The target was a DUF5348 domain-containing protein from Bacillota.

Target sequence: MKMEIVHEQLKRWGELVIRTEGGQTFELHLGDTTFDYEKRVFSFRASGAEFVIDGDCVESIEMHFSGVED

Starting antibody Fv, numbered sequentially along each chain: VH: EVQLQQSGPVLVKPGASVKISCKASGYTISYYSIHWVRQSNGKSLEWIGRIIPSSGSTSYKHNFKDKASLTVDKSSSTAYMELHSLTSEDSAVYYCARNPLGYWGQGTTLTVSS VL: QAVVTQESALTTSPGETVTLTCRSSTGALTRSNDINWVQEKPDHLFTGLIAGTDYRFPGVPARFSGSLIGDKAALTITGAQTEDEAIYFCALLQNGGVVFGGGTKLTVL

Folding the sequences together gives this model.
């Protein structure tokens, strides 16, 4: 899916779980995740590492229900 | 309805420690990061730190990393901030807020008085 | 560390359009930045208005909108109402943390 969709859902929910086409799963948090639209990558830090992900390779996103949609 | 209910006002002497609670209801606390923020004298906001409840991972503003300790008890759906070595300069209203800052607690007034 | 700057005070009238701005000392704000807007009403009543520069939280009146204007983030109130008299904080979310602006006091006369 396009990086813009991932960023838009992250703005809406604040937190996402993404799955990449390679089968990796990551937690994204608004404010921890940097979207670079020139390079088409997003990056974040987890478990003592920095991850740089192809911005257009996200296969699915998971959002958890809360009262934010009421 | 999402609500963040904070513990009541606290009056303590300099040098004390205090633990402020933030009870989450209307959602599962482990799904959302919690920020802690303070406001002194009804003025500007200072970000203190943030906890990711799923992992327990924390991030602090540099000047608060030795002042504040953030924890979460998932079983009681409650986030905590412990403040150490309090001085009169720590007197403020303290807030919890759910990322991305849509929902805020009602505030906890801390007064540090000799 | 970034310093986030806002107008200290603005005055408007009911029915008018007013724009509050938010600037970062580290450079132009772009779509790669996430700017939130938060409203403080008496007594210490905080409500989120905008996340990620342009996403309006559920229940926030449609007269509030967030955008980028030039190098700045902006909160626009289209048709201001007397109950919009409040303090408005912009917040730059980055590096796992938050940098707040000094707040803009909006007076509606």
């Amino acid at each position: 899916m396009k990086m813009e969709i991932v960023h838009e859902q992250l703005k809406r929910w604040g937190e996402l779980v993404i799955r990449t086409e390679g089968g990796q799963t990551f937690e994204l948090h608004l404010g921890d995740t940097t979207f670079d639209y020139e390079k088409r990558v997003f990056s974040f830090r987890a478990s003592g590492a920095e991850f740089v992900i192809d911005g257009d390779c996200v296969e699915s996103i998971e959002m958890h229900f809360s009262g934010v949609e009421d | 309805e999402v609500q963040l209910q904070q513990s009541g006002p606290v009056l303590v002497k300099p040098g004390a420690s205090v633990k402020i609670s933030c009870k989450a209801s209307g959602y599962t606390i482990s799904y959302y990061s919690i920020h802690w923020v303070r406001q002194s004298n009804g003025k500007s906001l200072e970000w203190i730190g943030r906890i990711i409840p799923s992992s327990g991972s924390t991030s602090y503003k540099h000047n608060f990393k030795d002042k504040a300790s953030l924890t979460v008890d998932k079983s009681s759906s409650t986030a905590y901030m412990e403040l150490h070595s309090l001085t009169s300069e720590d007197s403020a209203v303290y807030y919890c807020a759910r990322n991305p800052l849509g929902y805020w607690g009602q505030g906890t007034t801390l007064t540090v008085s000799s | 560390q970034a310093v986030v700057t806002q107008e200290s005070a603005l005055t408007t009238s009911p029915g008018e359009t007013v724009t509050l701005t938010c600037r970062s000392s580290t450079g132009a704000l772009t779509r790669s930045n996430d700017i939130n807007w938060v409203q403080e009403k008496p007594d210490h009543l905080f409500t989120g208005l905008i996340a990620g520069t342009d996403y309006r939280f559920p229940g926030v009146p449609a007269r509030f909108s967030g955008s980028l204007i030039g190098d700045k983030a902006a909160l626009t109130i289209t048709g201001a109402q007397t109950e919009d008299e409040a303090i408005y904080f912009c917040a730059l979310l980055q590096n796992g943390g938050v940098v707040f602006g000094g707040g803009t006091k909006l007076t509606v006369l």

All structures and effects on binding were predicted by computer, not measured.

The first mutant changed heavy-chain N to I at position 99 and Y to Q at position 103, both in CDR-H3. N99 had hydrogen-bonded to target E15 and the backbone of G14 and L30, while Y103 had no steady contact. In predicted binding, the pair left the binder on par with the starting antibody, which remained the working design. I99 lay against target G14 and L30, but the asparagine's hydrogen bonds vanished, as did those from heavy-chain S33 and R98. Nonpolar packing may have offset those losses.

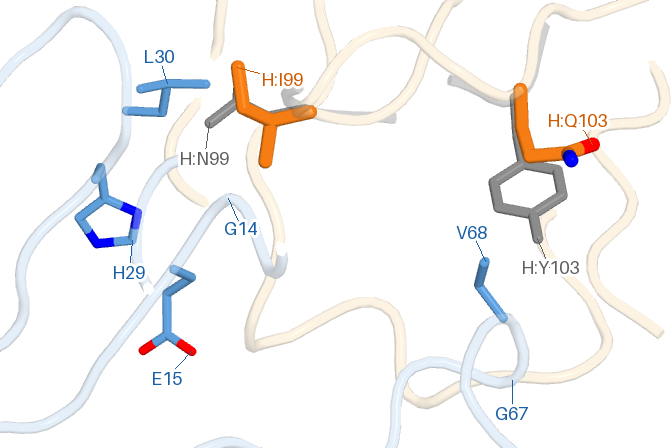
Heavy-chain N to I at position 99 and Y to Q at position 103, with old side chains gray, new ones orange, and target residues including G14, E15 and L30 blue. Here and below, any dashes link polar atoms that lie close in one sampled model; a bond that most other predictions lack is treated as absent in the text.

Heavy-chain P to T at position 100 replaced a proline that rested on target G14 and L30. The mutation was likely a wash and was not kept. Threonine retained only the L30 contact, suggesting that the proline ring was not essential.

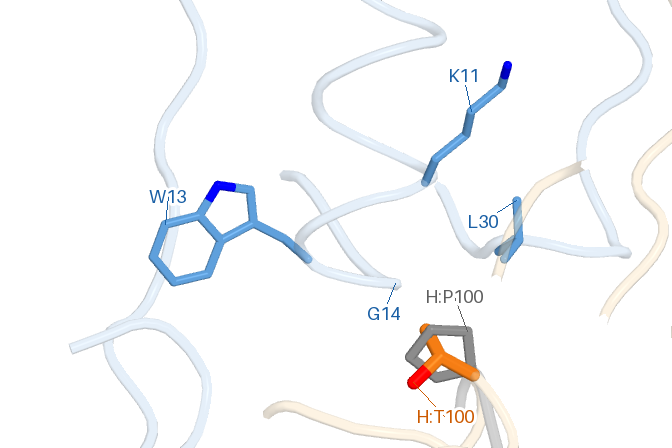
Heavy-chain P to T at position 100, beside target K11, W13, G14 and L30.

The next mutant paired heavy-chain Y to E at position 31, in CDR-H1, with light-chain Y to W at position 55, in CDR-L2. Y31 had touched target H64, and Y55 had lain along target K11 and R12. When these mutations were modeled, the complex was greatly destabilized, and both were dropped. The antibody could not be placed reliably, so no contacts showed whether the added charge or the larger ring was responsible.

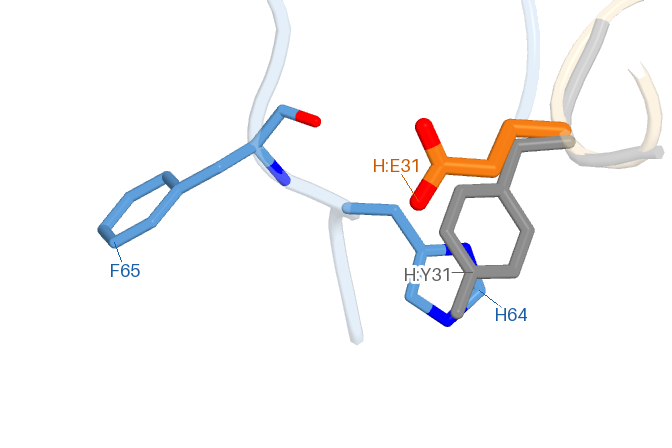
Heavy-chain Y to E at position 31, laid onto the earlier pose near target H64 and F65.

Heavy-chain Y to L at position 32 came with light-chain N to S at position 95, in CDR-L3. Y32 had packed against target E15 and S66 and bonded to the H64 backbone, while N95 shared a backbone hydrogen bond with target G31. With both mutations, predicted affinity stayed where it was, and so did the working design. L32 kept only the E15 contact. S95 preserved the G31 bond, probably because that bond needed only main-chain atoms.

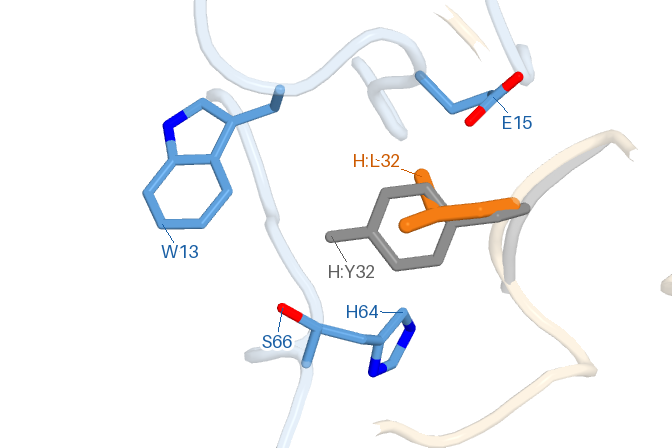
Heavy-chain Y to L at position 32, among target W13, E15, H64 and S66.

Heavy-chain S to L at position 33 altered a CDR-H1 residue that hydrogen-bonded to target E15 through both backbone and side chain. This mutant was predicted to bind no differently and was set aside. Leucine lost both bonds but leaned on target H29, apparently an even trade.

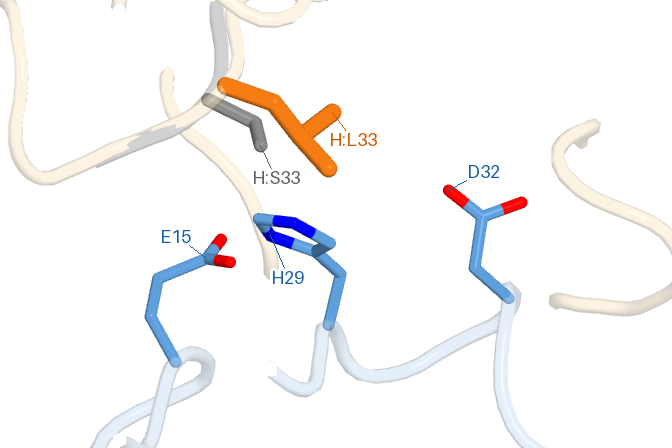
Heavy-chain S to L at position 33, near target E15, H29 and D32.

Two light-chain mutations followed, S to G at position 32 in CDR-L1 and G to I at position 52 in CDR-L2. S32 had hydrogen-bonded to the backbone of target F35, and the G52 backbone to target K11. The binder carrying them fell far short of the working design in computed binding and was discarded. No dependable arrangement of the complex emerged. A branched side chain may not have fitted where glycine sat, but neither mutation was tested alone.

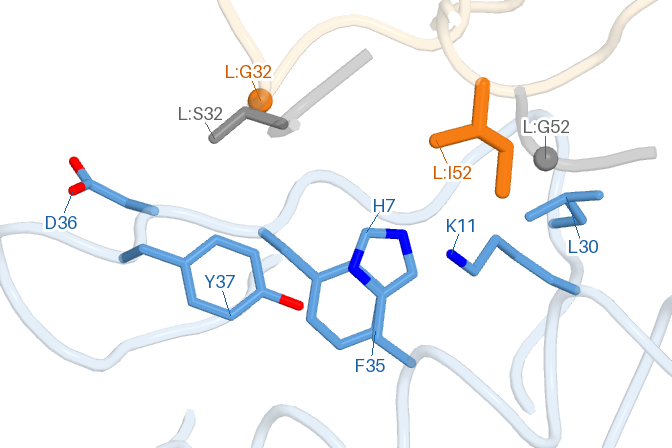
Light-chain G to I at position 52 and S to G at position 32, with target H7, K11, F35 and Y37.

Another mutant combined heavy-chain Y to M at position 31 with I to M at position 52, in CDR-H2. The old residues had packed against target H64 and H29, respectively. In predicted binding, the pair made the binder inferior to the working design, which was retained. Each methionine kept the same partner, but heavy-chain N99 lost its bond to the target L30 backbone. That loss, or the cost of ordering two flexible side chains, may have explained the decline.

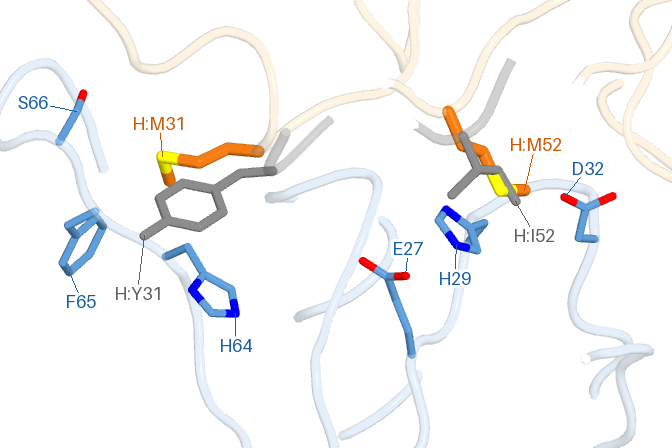
Heavy-chain Y to M at position 31 and I to M at position 52, with target E27, H29 and H64.

Light-chain G to A at position 96 added a methyl group in CDR-L3, where the glycine backbone hydrogen-bonded to target G31 and D32. The mutation was likely an improvement, and it entered the working design. Alanine kept the G31 bond and lost the one to D32, so the contacts did not explain the gain. Being less flexible than glycine, it may have steadied the loop.

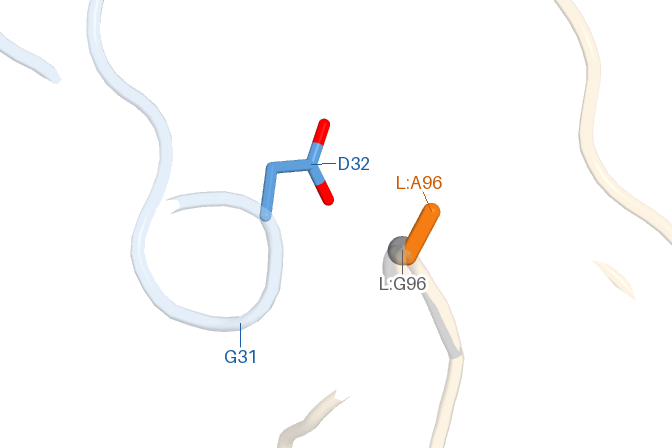
Light-chain G to A at position 96, beside target G31 and D32.

Next came heavy-chain Y to R at position 31 and Y to N at position 32. Y31 had rested on target H64, while Y32 touched target E15 and bonded to the H64 backbone. When the pair was modeled, the complex was stabilized, and both mutations were carried forward. R31 both packed against target H64 and bonded to its backbone. N32 stayed against target E15 and bonded to the W13 backbone, although heavy-chain P100 lost touch with target L30. The extra hydrogen bond to the target's main chain may have helped, but the credit belonged to the pair.

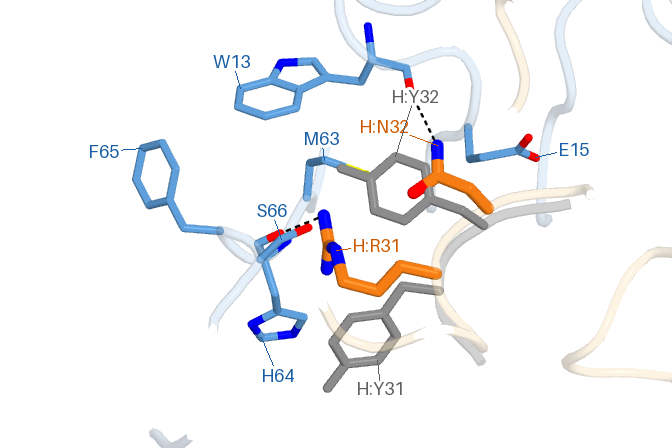
Heavy-chain Y to R at position 31 and Y to N at position 32, around target W13, E15 and H64.

Heavy-chain Y to L at position 27 and R to K at position 98 changed two residues that by then had no stable contact with the target. With them, expected affinity held level, and neither was adopted. L27 met target S66, K98 bonded to the target W13 backbone, and heavy-chain G26 and P100 picked up contacts with target G67 and L30. Heavy-chain N32, however, let go of target W13 and E15, so gains and losses plausibly canceled.

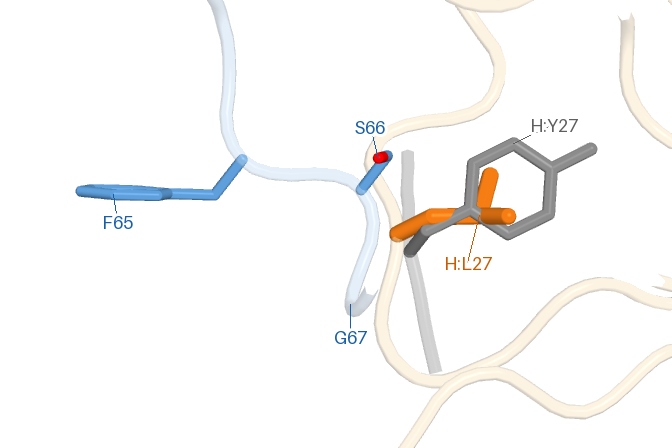
Heavy-chain Y to L at position 27, near target F65, S66 and G67.

Light-chain S to A at position 32 removed the hydroxyl from the serine that bonded to the target F35 backbone. The prediction was that this made little difference to binding, and serine stayed. Alanine only grazed target H7, F35 and Y37, which suggested that the hydrogen bond had contributed little.

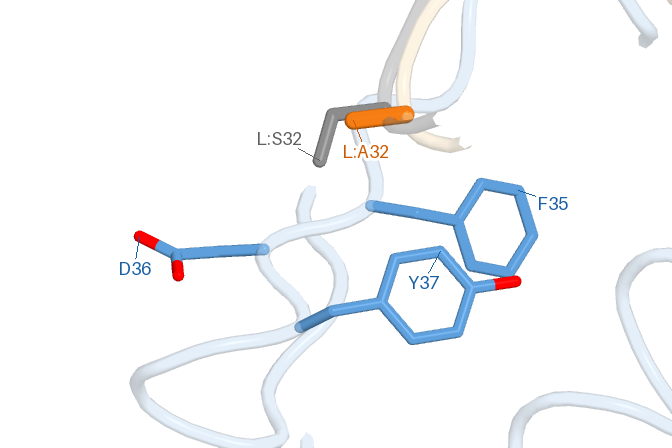
Light-chain S to A at position 32, beside target F35, D36 and Y37.

Heavy-chain N to K at position 99 revisited the asparagine that bonded to target E15 and the backbone of G14 and L30. The binder carrying lysine severely underperformed the working design in modeled binding and was rejected. Its position on the target was too uncertain to yield contacts. Since isoleucine had been tolerated, lysine was perhaps too long, or its charge too costly to bury, even with target E15 nearby.

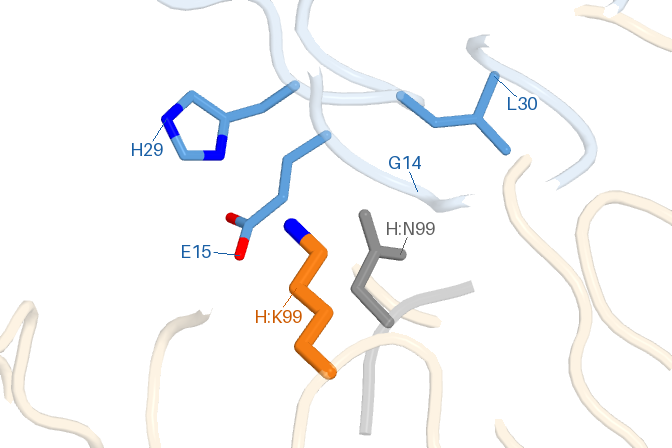
Heavy-chain N to K at position 99, among target G14, E15, H29 and L30.

Heavy-chain S to H at position 33 was paired with light-chain Y to E at position 55. S33 had bonded to target E15, and Y55 had covered target K11 and R12. In terms of predicted binding, these mutations made the binder far inferior, and they were left behind. E55 kept the packing and formed a salt bridge with target R12, while H33 exchanged target E15 for H29. Contacts also appeared elsewhere, but heavy-chain N32, I52 and S54 lost theirs with target W13, H29 and E27, respectively. Histidine may have crowded CDR-H2, or the tyrosine ring may have been missed.

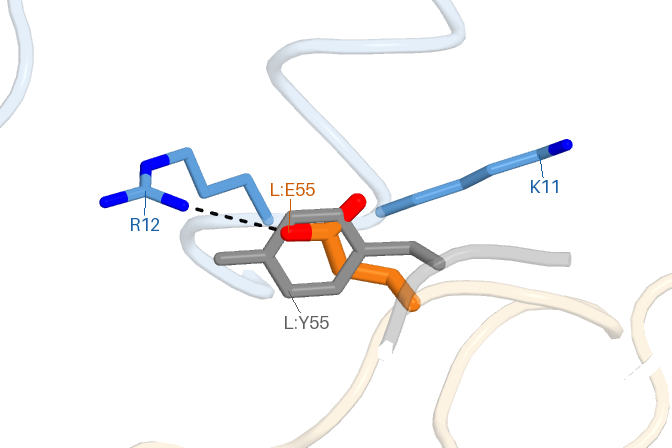
Light-chain Y to E at position 55, beside target K11 and R12.

Heavy-chain I to F at position 52 was tried with light-chain D to E at position 54. I52 had sat against target H29, and D54 had formed a salt bridge with target K11. The combination was likely a major setback and was not retained. The antibody shifted, with F52 lying against target E15, V17, E27 and H64. E54 found no lasting partner, and heavy-chain R31 and N32 lost contacts. One or both larger side chains seemed incompatible with the earlier fit.

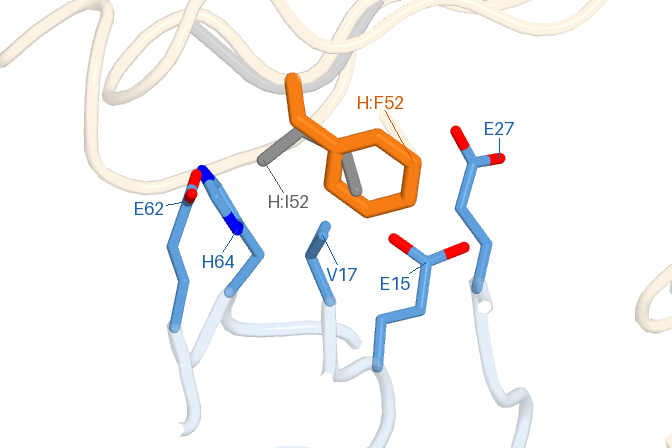
Heavy-chain I to F at position 52, with the old binder laid onto the new pose near target E15, V17, E27 and H64.

Heavy-chain R to K at position 50 accompanied light-chain A to V at position 96. R50 had made a salt bridge with target D32, and A96 a backbone hydrogen bond with target G31. Once these were modeled, the complex was destabilized, so the working design stood. Lysine kept the salt bridge and heavy-chain P100 regained target L30, but valine lost the G31 bond. Valine may have been too bulky, though a cost from lysine could not be excluded.

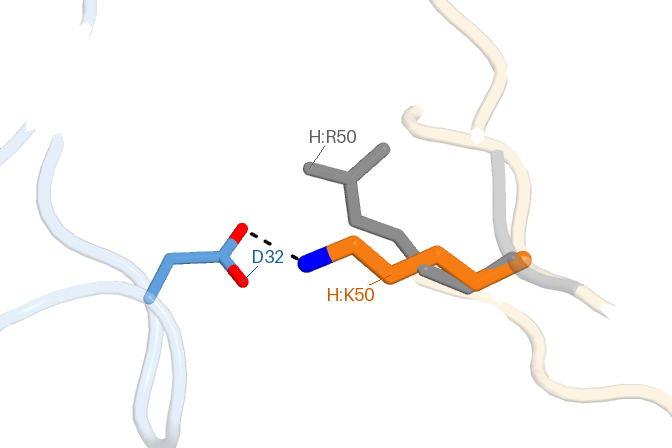
Heavy-chain R to K at position 50, beside target D32.

Heavy-chain P to Q at position 100 was combined with light-chain F to L at position 57. P100 then lay against target W13 and G14, whereas F57 had no consistent contact. With these mutations, predicted affinity rose, and both joined the working design. Q100 stayed against target G14 and hydrogen-bonded to the backbone of K11 and R12, while L57 still had no partner. The new bonds plausibly outweighed contacts lost by heavy-chain N32 and S33, although an indirect effect of L57 remained possible.

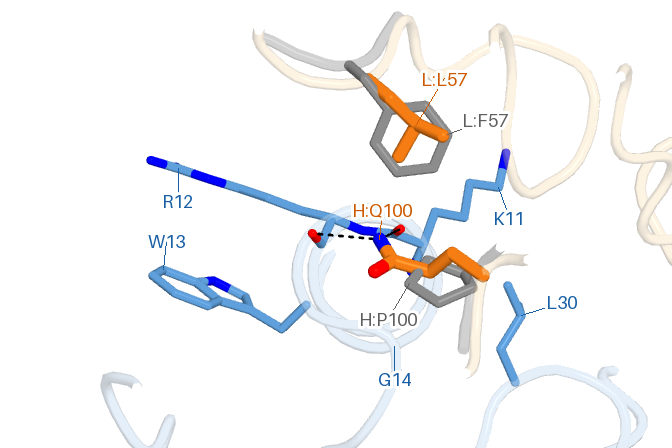
Heavy-chain P to Q at position 100 and light-chain F to L at position 57, with target K11, R12, W13 and G14.

Heavy-chain G to A at position 26 was tested with Q to L at position 100. G26 had only brushed target V68 and E69, while Q100 touched target G14 and bonded to the backbone of K11 and R12. The pair was predicted to make the antibody bind far worse and was dropped. L100 packed against target G14 and L30 without hydrogen bonds, A26 had no steady contact, and heavy-chain Y27 parted from target S66. Losing the glutamine amide was a plausible cause, but position 26 may have shared the blame.

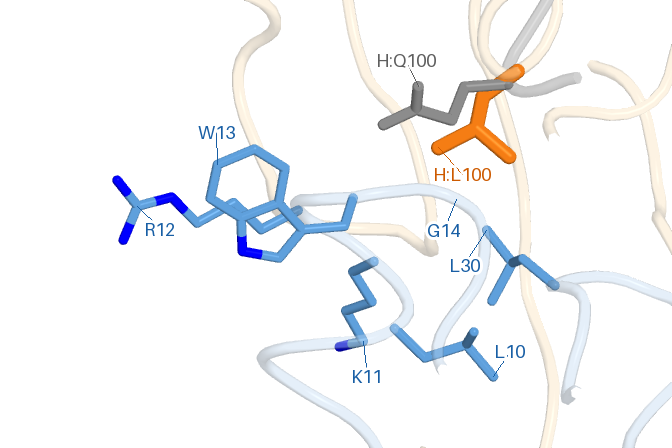
Heavy-chain Q to L at position 100, among target K11, R12, G14 and L30.

The best design overall carried heavy-chain R31, N32 and Q100 with light-chain L57 and A96. It was predicted to bind far better than the starting antibody, through a confidently modeled interface.

Final sequence: VH: EVQLQQSGPVLVKPGASVKISCKASGYTISRNSIHWVRQSNGKSLEWIGRIIPSSGSTSYKHNFKDKASLTVDKSSSTAYMELHSLTSEDSAVYYCARNQLGYWGQGTTLTVSS VL: QAVVTQESALTTSPGETVTLTCRSSTGALTRSNDINWVQEKPDHLFTGLIAGTDYRLPGVPARFSGSLIGDKAALTITGAQTEDEAIYFCALLQNAGVVFGGGTKLTVL

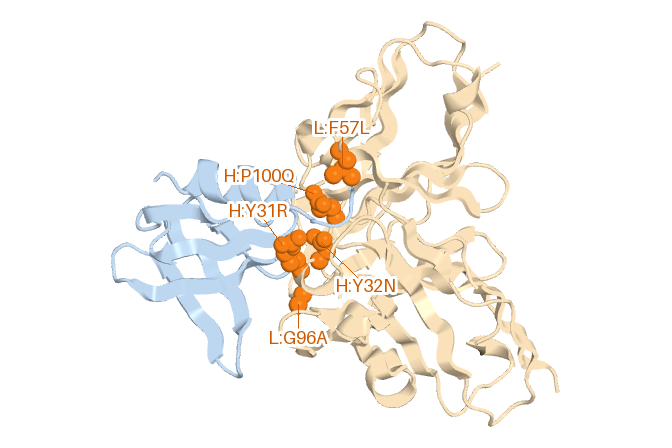
The whole final complex, with the target pale blue, the binder pale orange and the side chains that differ from the start as orange spheres.

The predictions favored polar side chains that could reach the target's stretch from K11 to E15. In the best design, heavy-chain Q100 bonded to its backbone, heavy-chain N32 and N99 bonded to E15, and light-chain D54 and Y55 supplied a negative charge for K11 and a ring against K11 and R12. Along target E27 to D32, the favored arrangement had heavy-chain S54 bonding to E27, I52 packing against H29 and a positive R50 facing D32. Light-chain positions 95 and 96 held target G31 through their backbones, with alanine preferred at 96. Heavy-chain R31, favored together with N32, covered target H64.

The predictions tolerated several swaps of hydrogen-bonding residues for nonpolar ones, but did not reward them. They argued most directly against lysine at heavy-chain 99. On the weaker evidence of paired mutations, they also disfavored glutamate or methionine at heavy-chain 31, histidine at 33, methionine or phenylalanine at 52, and leucine at 100. In the light chain, the same kind of evidence favored keeping G52, D54 and Y55 and going no larger than alanine at 96.